A tyrosine in a loop just past a helix lies at the center of the site that this antibody Fv covers. The target is an HTH arsR-type domain-containing protein from unclassified Candidatus Saccharibacteria, or possibly one domain of it. All structures and binding effects here are computed, not measured, and may be mistaken.

Target: MGEIQDIFYSLSDNSRLQIVQLLEQYENISVGELADALSLSSAAISQHMRMLEYAGVVRKERHGQRTCYQLQTQNPFIQDVLAIIHNSQIIYG

Starting Fv: VH: EVQLQQSGAELVRPGALVKLSCKASGFTDTSYTTHWVKQRPEQGLEWIGWIFPNLNVKIYDPRFRGKASITADTSSNTAYLQLSSLTSEDAAVYYCATLQNRFRGRSTYWGQGTTLTVSA VL: DIQMTQSPSSLFASLGGKVTITCKASQDIIGDPAWFQHKPGKGPRLLIHYKPSSQPGIPSRFSGSGSGRDYSFSISNLEPEDIATYYCLQESSKGTFGGGTKLEIK

In silico complex, binder last:
């Protein structure tokens, strides 16, 4: 379990908030697919994912040649944070 | 209750362009993805792509890049599938489907389908 | 890309019997595939998603199993309304359907 400060810091970036929202919709999305979806380089996505992984927001999974990341939704605090992000979309969407 | 209403059948000429629509109603949570699926006789179902309107994010199967363009109008809860340079291979039934957020319970809803006929 | 190889392509079975349909993924998949029923003139109907047992409102005679790359779907106590085409679906950033299985019942 990451510290609360580390979690909020990892999410204080527009790209990382978008990554988290996409992972909520598609749990098996790859780094390459995230790069395409967000118009960022694979290197940039990988760096964002390392920051999210360090904070305990995601966990790295490797399936053959694919690297995927999973939201740590088994952690109730992460679920609560994701719900806040989701509700901000509903209010302003 | 959630309902997806697709636009009516289309008869178009080869080389033309068509825009199919999928209107969603009954959602209390408007954070969902809309997917488009092609069904040709004898060939089963093919996933074309999806849109997440909240982020204006779109993903296409490579086989449909250049053929399909997916858009959405959030004010009307309507997603669109535009198909260009139509050929007989594009004649199919096209379905839209929505996938709601998995952390609040995941649901999938399907439209009734739109038949596209391509003829000279 | 992940490919889903579904077999058999068609089945004939008797009322009250049991059938099993398989899907094999070209790579390990994280989530269990979904299973859909498709009848002409209607949108596909979700039967199994994330569980070996059926969805709410779906008869318990529909079930799924498997892990890794190898998945199966079974229908027991076959009824006339089960005549349909059945598909598996693996979901990643894009969906991958199996080729489908047409079920005929005499």
């Amino acid at each position: 379990m990451g510290e609360i400060q580390d979690i909020f810091y990892s999410l204080s970036d527009n790209s990382r908030l978008q990554i988290v929202q996409l992972l909520e919709q598609y749990e098996n999305i790859s780094v390459g697919e995230l790069a395409d979806a967000l118009s960022l380089s694979s290197a940039a996505i990988s760096q964002h994912m390392r920051m999210l992984e360090y904070a305990g927001v995601v966990r790295k999974e490797r399936h053959g040649q694919r690297t995927c990341y999973q939201l740590q939704t088994q952690n109730p605090f992460i679920q609560d944070v994701l719900a806040i992000i989701h509700n901000s979309q509903i209010i302003y969407g | 209750e959630v309902q997806l209403q697709q636009s009516g059948a289309e008869l178009v000429r080869p080389g033309a362009l068509v825009k199919l629509s999928c209107k969603a109603s009954g959602f209390t949570d408007t954070s969902y993805t809309t997917h488009w699926v092609k069904q040709r006789p004898e060939q089963g179902l093919e996933w074309i792509g999806w849109i997440f309107p909240n982020l204006n994010v779109k993903i296409y199967d490579p086989r449909f890049r250049g053929k399909a363009s997916i858009t959405a109008d959030t004010s009307s809860n309507t997603a669109y599938l535009q198909l260009s340079s139509l050929t007989s291979e594009d004649a199919a039934v096209y379905y839209c489907a929505t996938l709601q957020n998995r952390f609040r319970g995941r649901s999938t809803y399907w439209g009734q389908g739109t038949t596209l006929t391509v003829s000279a | 890309d992940i490919q889903m190889t579904q077999s058999p392509s068609s089945l004939f079975a008797s009322l009250g019997g049991k059938v099993t349909i398989t899907c094999k993924a070209s790579q390990d998949i994280i989530g269990d595939p979904a299973w859909f029923q498709h009848k002409p003139g209607k949108g596909p109907r979700l039967l199994i998603h994330y569980k070996p047992s059926s969805q709410p409102g779906i008869p318990s005679r529909f079930s799924g199993s498997g892990s890794g790359r190898d998945y199966s779907f079974s229908i027991s106590n076959l009824e006339p309304e089960d005549i349909a085409t059945y598909y598996c679906l693996q979901e990643s950033s894009k969906g991958t359907f199996g080729g489908g299985t047409k079920l005929e019942i005499k």

Heavy- and light-chain residues carry the prefixes H: and L:, target residues have none, and numbering is sequential along each chain. Each variant is made from and compared with the parent sequence, the best design up to that point.

The first variant is H:H35->Q/H:W50->V/L:S92->W. Both heavy-chain residues pack against and hydrogen-bond to that tyrosine, Y26, while L:S92 grazes Y26, N28 and R66. The combination is predicted to weaken binding. No reliable pose emerges; losing both rings around Y26 is a plausible cause, but the substitutions cannot be separated.

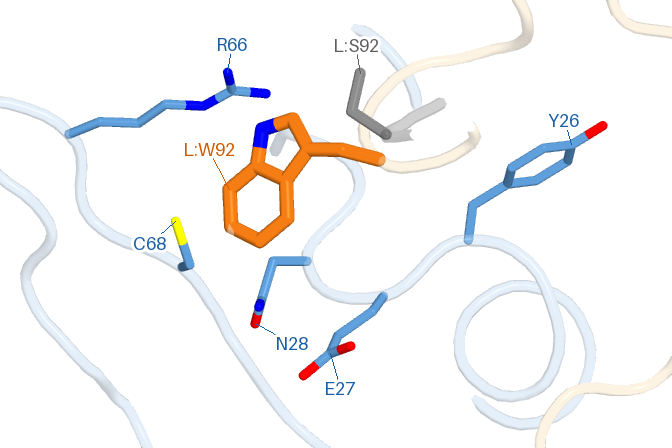
L:S92->W near Y26, N28 and R66, with the old side chain gray, the new one orange and target residues blue. These views use one predicted model apiece and draw its polar contacts as dashes; the description keeps to bonds found in a majority of the models.

In H:S31->K/L:I30->Y/L:S93->A, H:S31 of CDR-H1 only brushes Q25, H86 and Q89, L:I30 of CDR-L1 rests on N28 and H63, and L:S93 of CDR-L3 contacts I29 and hydrogen-bonds to E33. Computed binding goes up sharply, and this becomes the parent sequence. The lysine hydrogen-bonds to the backbone of I85, H86 and S88, the tyrosine adds packing on E27 and Q70, and the alanine keeps its packing without the hydrogen bond. H:T33 also engages Y26. The longer reach of lysine and tyrosine may help, although credit belongs to the set.

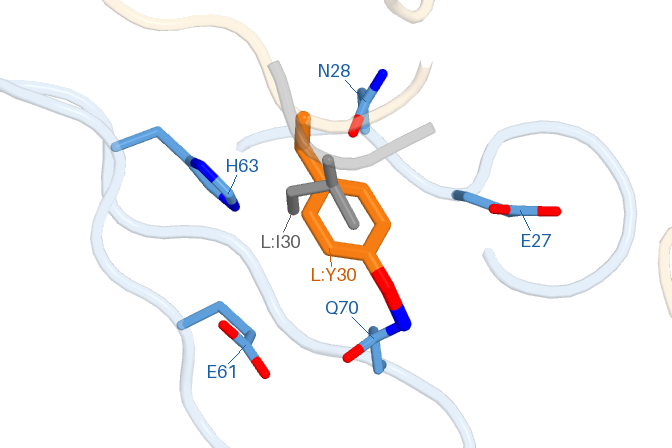
L:I30->Y with E27, N28, H63 and Q70.

H:F52->Y/H:F103->T/L:D28->Q alters residues that respectively lie on Q25, pack on T73 and Q79, and skim H63. This variant is predicted to bind worse. The tyrosine and glutamine make the same contacts as before, whereas threonine merely grazes E24. Lost CDR-H3 packing may contribute.

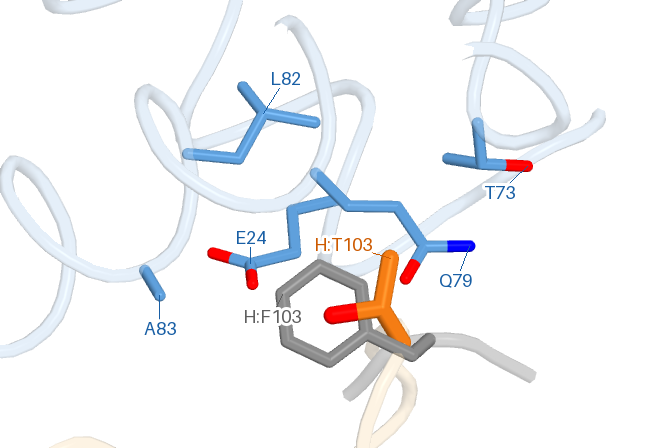
H:F103->T with E24, T73 and Q79.

H:K31->N replaces the lysine bonded to the backbone of I85, H86 and S88. It is computed to be unfavorable. Asparagine contacts only H86, and hydrogen bonds from H:W50 to Y26 and H:N101 to Q25 disappear. Lysine's length and charge probably suit the carbonyls exposed where this helix ends.

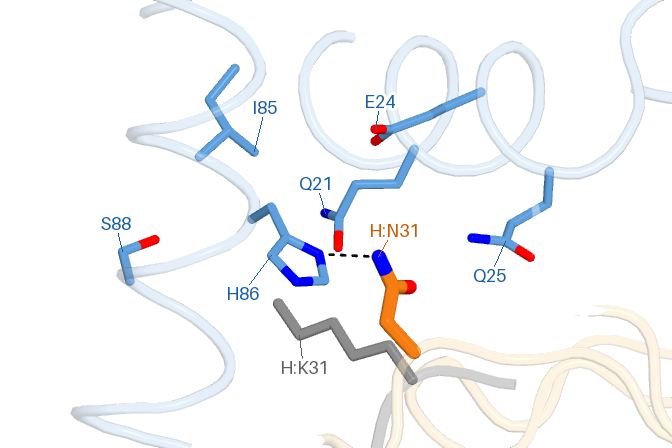
H:K31->N with I85, H86 and S88.

H:K58->I changes a CDR-H2 residue in slight contact with A37. Computed binding goes down. Isoleucine makes no lasting contact, and the H:R65 salt bridge to D36 is lost, along with the same hydrogen bonds to Y26 and Q25. The effect appears indirect.

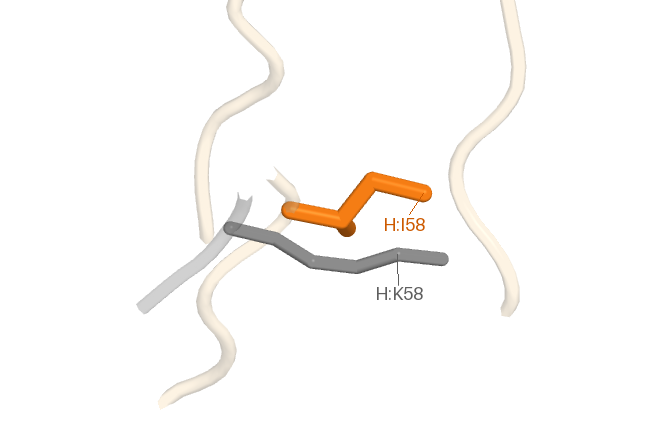
H:K58->I, with no target residue close enough to draw.

H:W50->I exchanges the CDR-H2 indole that packs against and hydrogen-bonds to Y26. The substitution is predicted to weaken binding. Isoleucine still touches Y26 but cannot hydrogen-bond, and H:T33 and H:H35 lose packing there. H:F52 and L:E91 pick up contacts with Y26, yet the broad indole seems to shape this pocket better.

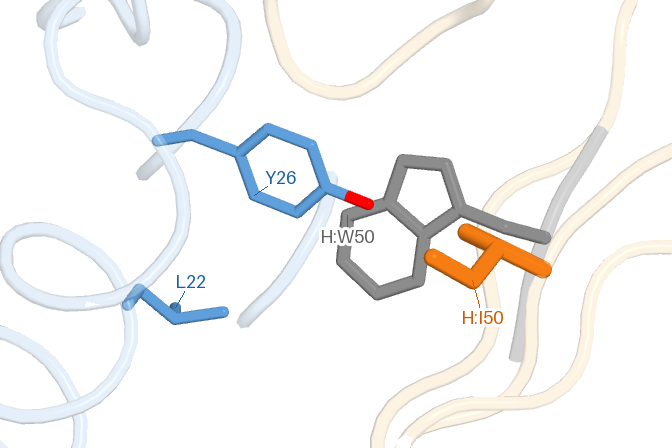
H:W50->I with L22 and Y26.

In H:D29->N/H:F103->Y/L:Y50->F, the aspartate hydrogen-bonds to H86, the phenylalanine packs on T73 and Q79, and the tyrosine has no stable contact. The variant is predicted to bind much worse. H:N29 loses H86, H:Y103 settles against E24, L71 and T73, and L:F50 stays clear of the target. Removing an acid beside the histidine may matter, but no substitution is isolated.

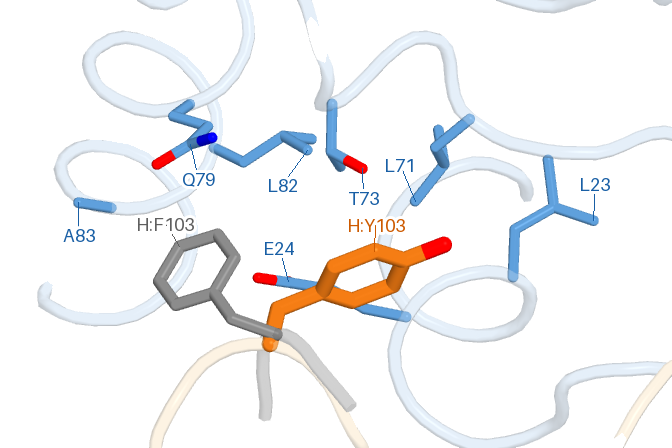
H:F103->Y with E24, L71, T73 and Q79.

H:R102->H/H:R104->N/L:A93->Y replaces a CDR-H3 arginine lying on H86, another without steady contact, and the alanine against I29 and E33. Computed binding goes down steeply. The model finds no dependable pose, so crowding by the bulky tyrosine is only a conjecture.

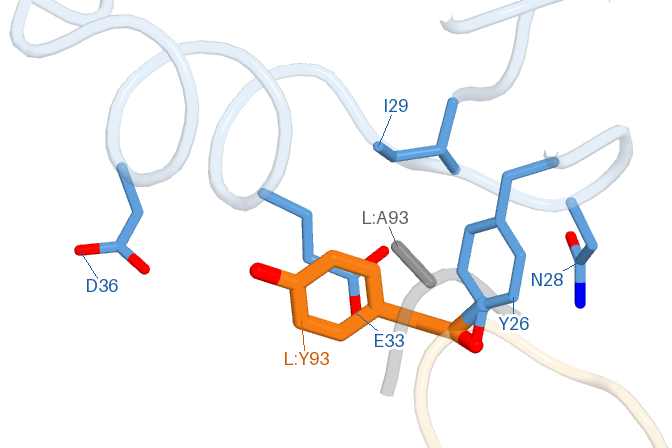
L:A93->Y with Y26, I29 and E33.

H:R102->Y changes only the arginine lying on H86. It is predicted to strengthen binding and enters the parent sequence. Tyrosine packs on both E24 and H86, although H:W50 loses its hydrogen bond to Y26. A large neutral ring may span these two helices better than a flexible, charged chain.

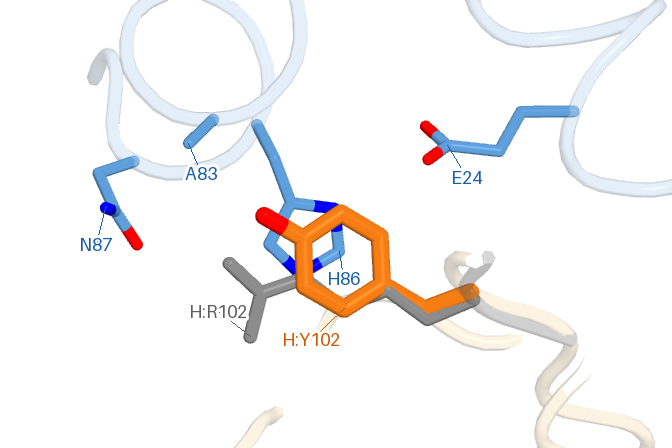
H:R102->Y with E24 and H86.

H:N54->L modifies a CDR-H2 residue that just reaches I90 and Y92. The change is computed to be strongly unfavorable. Leucine only skims Q21, I90 and I91, while H:T33 loses Q25 and H:L55 loses its backbone hydrogen bond to Q18. Asparagine may maintain the loop shape that positions these neighbors.

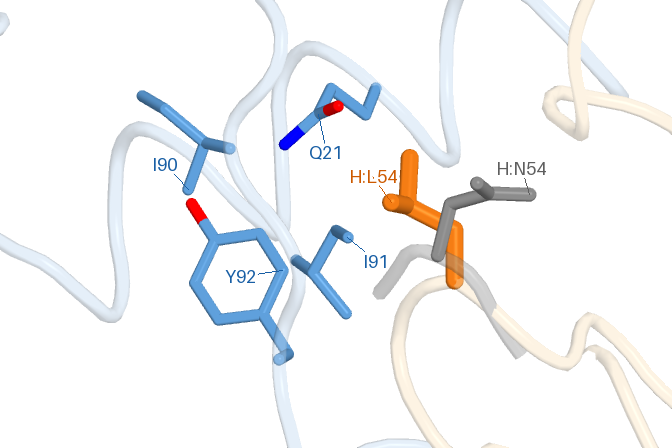
H:N54->L with Q21, I90, I91 and Y92.

L:D32->Y concerns a CDR-L1 aspartate with no consistent target contact. The variant is predicted to bind better and becomes the parent sequence. The tyrosine makes no steady contact either, so the contacts do not explain the gain.

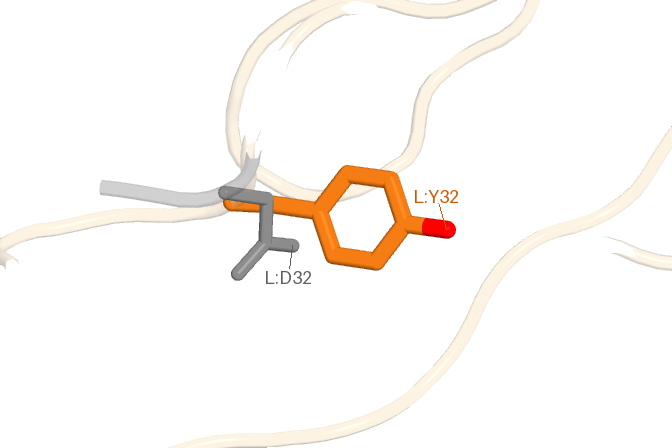
L:D32->Y, with no target residue close enough to draw.

H:L99->R replaces a CDR-H3 leucine that packs on Y26 and hydrogen-bonds to Q25 through its backbone. Computed binding goes down. Arginine packs on Y26 and bonds to the Q25 backbone, but H:T33 loses Q25 and its packing on Y26. The longer side chain may disturb this cluster.

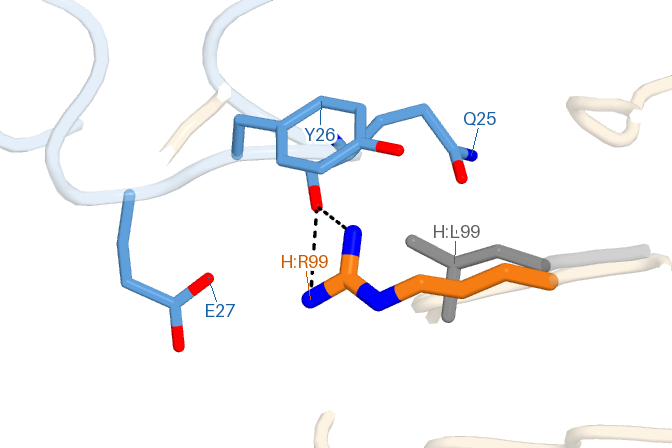
H:L99->R with Q25, Y26 and E27.

H:F52->Y, now alone, adds a hydroxyl to the CDR-H2 ring lying on Q25. It is predicted to weaken binding greatly. Tyrosine still packs on Q25; the hydroxyl may be hard to accommodate, but the contacts show no clear cause.

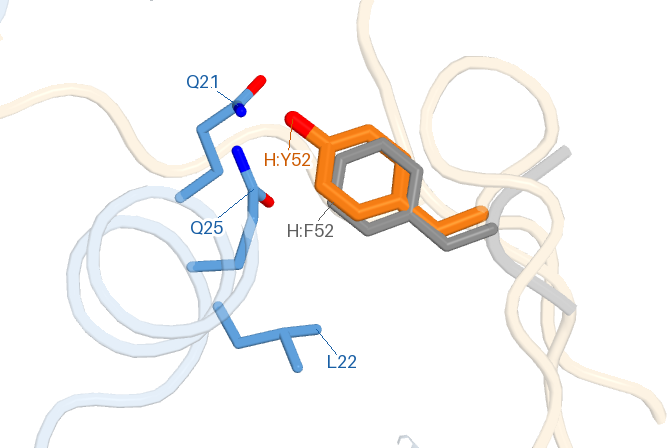
H:F52->Y with Q21, L22 and Q25.

H:K31->N is tested on the current parent sequence, where lysine bonds to the backbone of H86 and S88. This variant is also predicted to bind worse. Asparagine keeps only H86, H:D29 loses its hydrogen bond to H86, and H:N56 releases Y92. Shorter reach and lost charge are again the likely reasons.

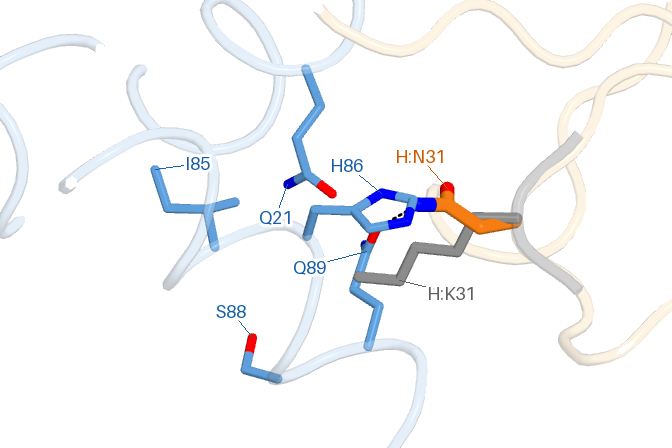
H:K31->N with I85, H86 and S88.

In H:T33->S/H:V57->Y/H:I59->A, the threonine packs against and hydrogen-bonds to Q25 and Y26, the valine touches A37, and the isoleucine touches D36. The set is computed to be highly unfavorable. No trustworthy pose results. Trimming two side chains while enlarging another may spoil the fit, though their shares are unknown.

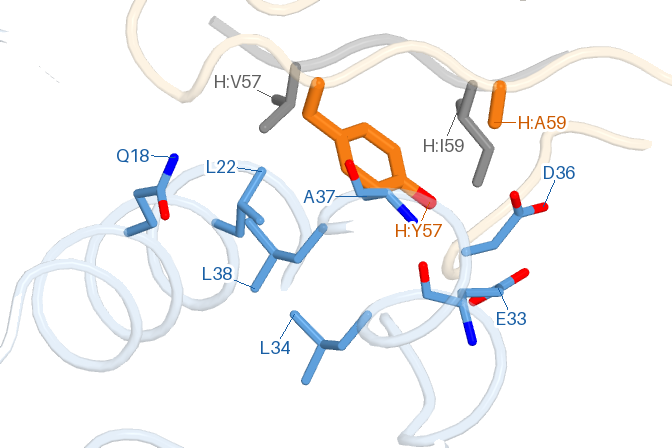
H:V57->Y/H:I59->A laid onto the parent sequence's pose, with L22, D36 and A37.

H:L55->I reshapes a CDR-H2 residue that packs on Q21, L22 and Y92 and bonds to Q18 through its backbone. Computed binding is essentially unchanged, and the parent sequence stays. Isoleucine retains these contacts and adds packing on Q18; H:W50 regains its bond to Y26, while H:N56 loses Y92. Either branched hydrophobe appears to fit.

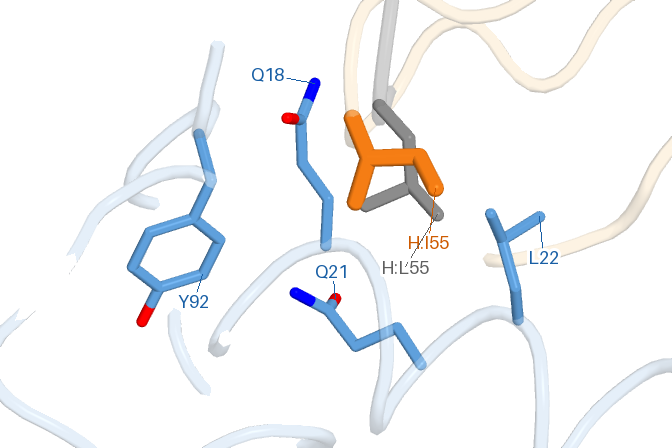
H:L55->I with Q18, Q21, L22 and Y92.

H:K58->R replaces the lysine that grazes A37. It is predicted to leave binding about the same and is not retained. Arginine grazes A37 too, while H:N56 loses Y92. Together with the isoleucine result, this suggests a preference for a long, basic side chain.

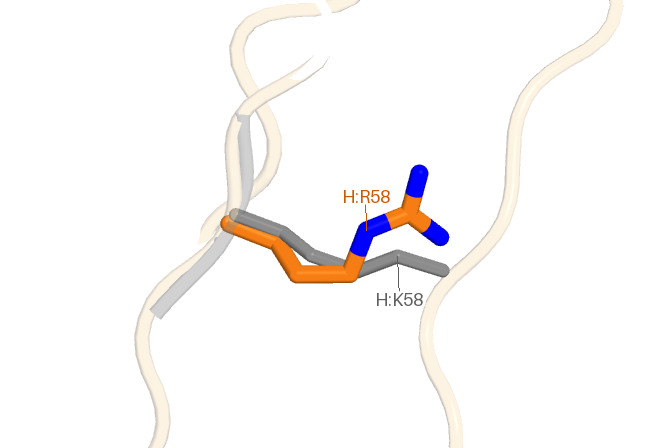
H:K58->R, with no target residue close enough to draw.

H:F52->Y/H:L55->I/H:L99->R combines changes to the ring on Q25, the leucine on Q21, L22 and Y92, and the leucine on Y26. The combination is predicted to bind worse. H:Y52 now hydrogen-bonds to Q25 and H:R106 forms a salt bridge with E27, but H:T33 loses Q25 and H:H35 loses packing on Y26. The new polar contacts apparently fail to offset disruption at the center.

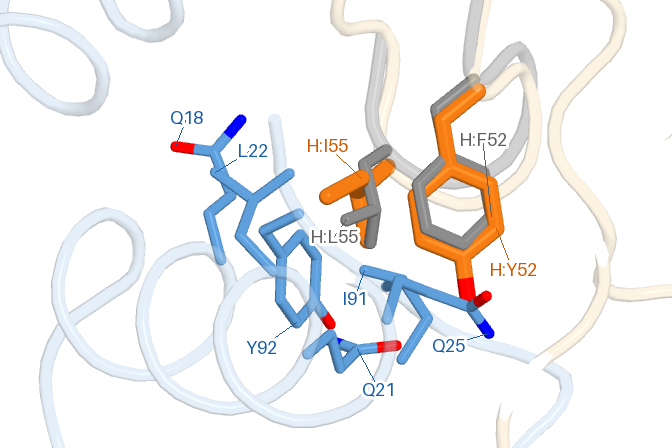
H:F52->Y/H:L55->I with Q18, Q21, L22, Q25 and Y92.

The best design overall carries H:S31->K/H:R102->Y/L:I30->Y/L:D32->Y/L:S93->A. It is predicted to bind much better than the starting Fv, with moderate confidence in the modelled interface.

Final Fv: VH: EVQLQQSGAELVRPGALVKLSCKASGFTDTKYTTHWVKQRPEQGLEWIGWIFPNLNVKIYDPRFRGKASITADTSSNTAYLQLSSLTSEDAAVYYCATLQNYFRGRSTYWGQGTTLTVSA VL: DIQMTQSPSSLFASLGGKVTITCKASQDIYGYPAWFQHKPGKGPRLLIHYKPSSQPGIPSRFSGSGSGRDYSFSISNLEPEDIATYYCLQESAKGTFGGGTKLEIK

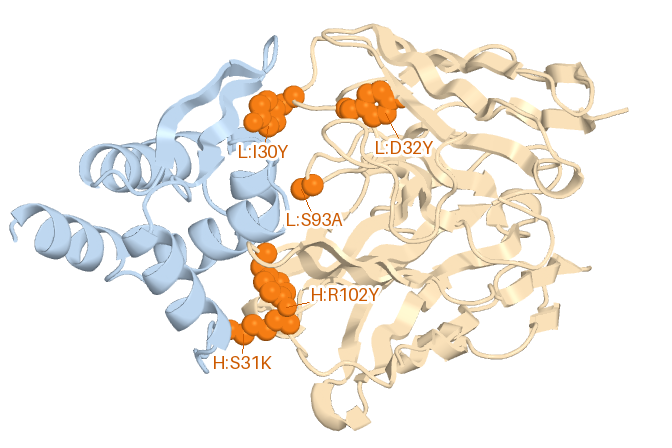
The final complex, with the target pale blue, the Fv pale orange and side chains that differ from the start as orange spheres.

The predictions favor a close fit around Q25 and Y26, with hydrogen bonding from H:T33, H:H35 and the H:N101 backbone, aromatic packing from H:W50 and H:F52, and aliphatic packing from H:L99. Near H86, they favor the long, basic H:K31 for the backbone and the H:Y102 ring reaching across to E24, with H:D29 supplying a hydrogen bond. The patch at Q21, L22 and Y92 accepts leucine or isoleucine at H:55. L:Y30 on N28 and H63 and the small L:A93 against I29 and E33 are supported only as part of a set, while H:R65 and L:K94 pair with D36.

The predictions argue against tyrosine at H:52, isoleucine at H:50 or H:58, asparagine at H:31, arginine at H:99 and leucine at H:54. Residues with little direct contact also count: computed binding favors asparagine at H:54, a basic side chain at H:58 and tyrosine at L:32.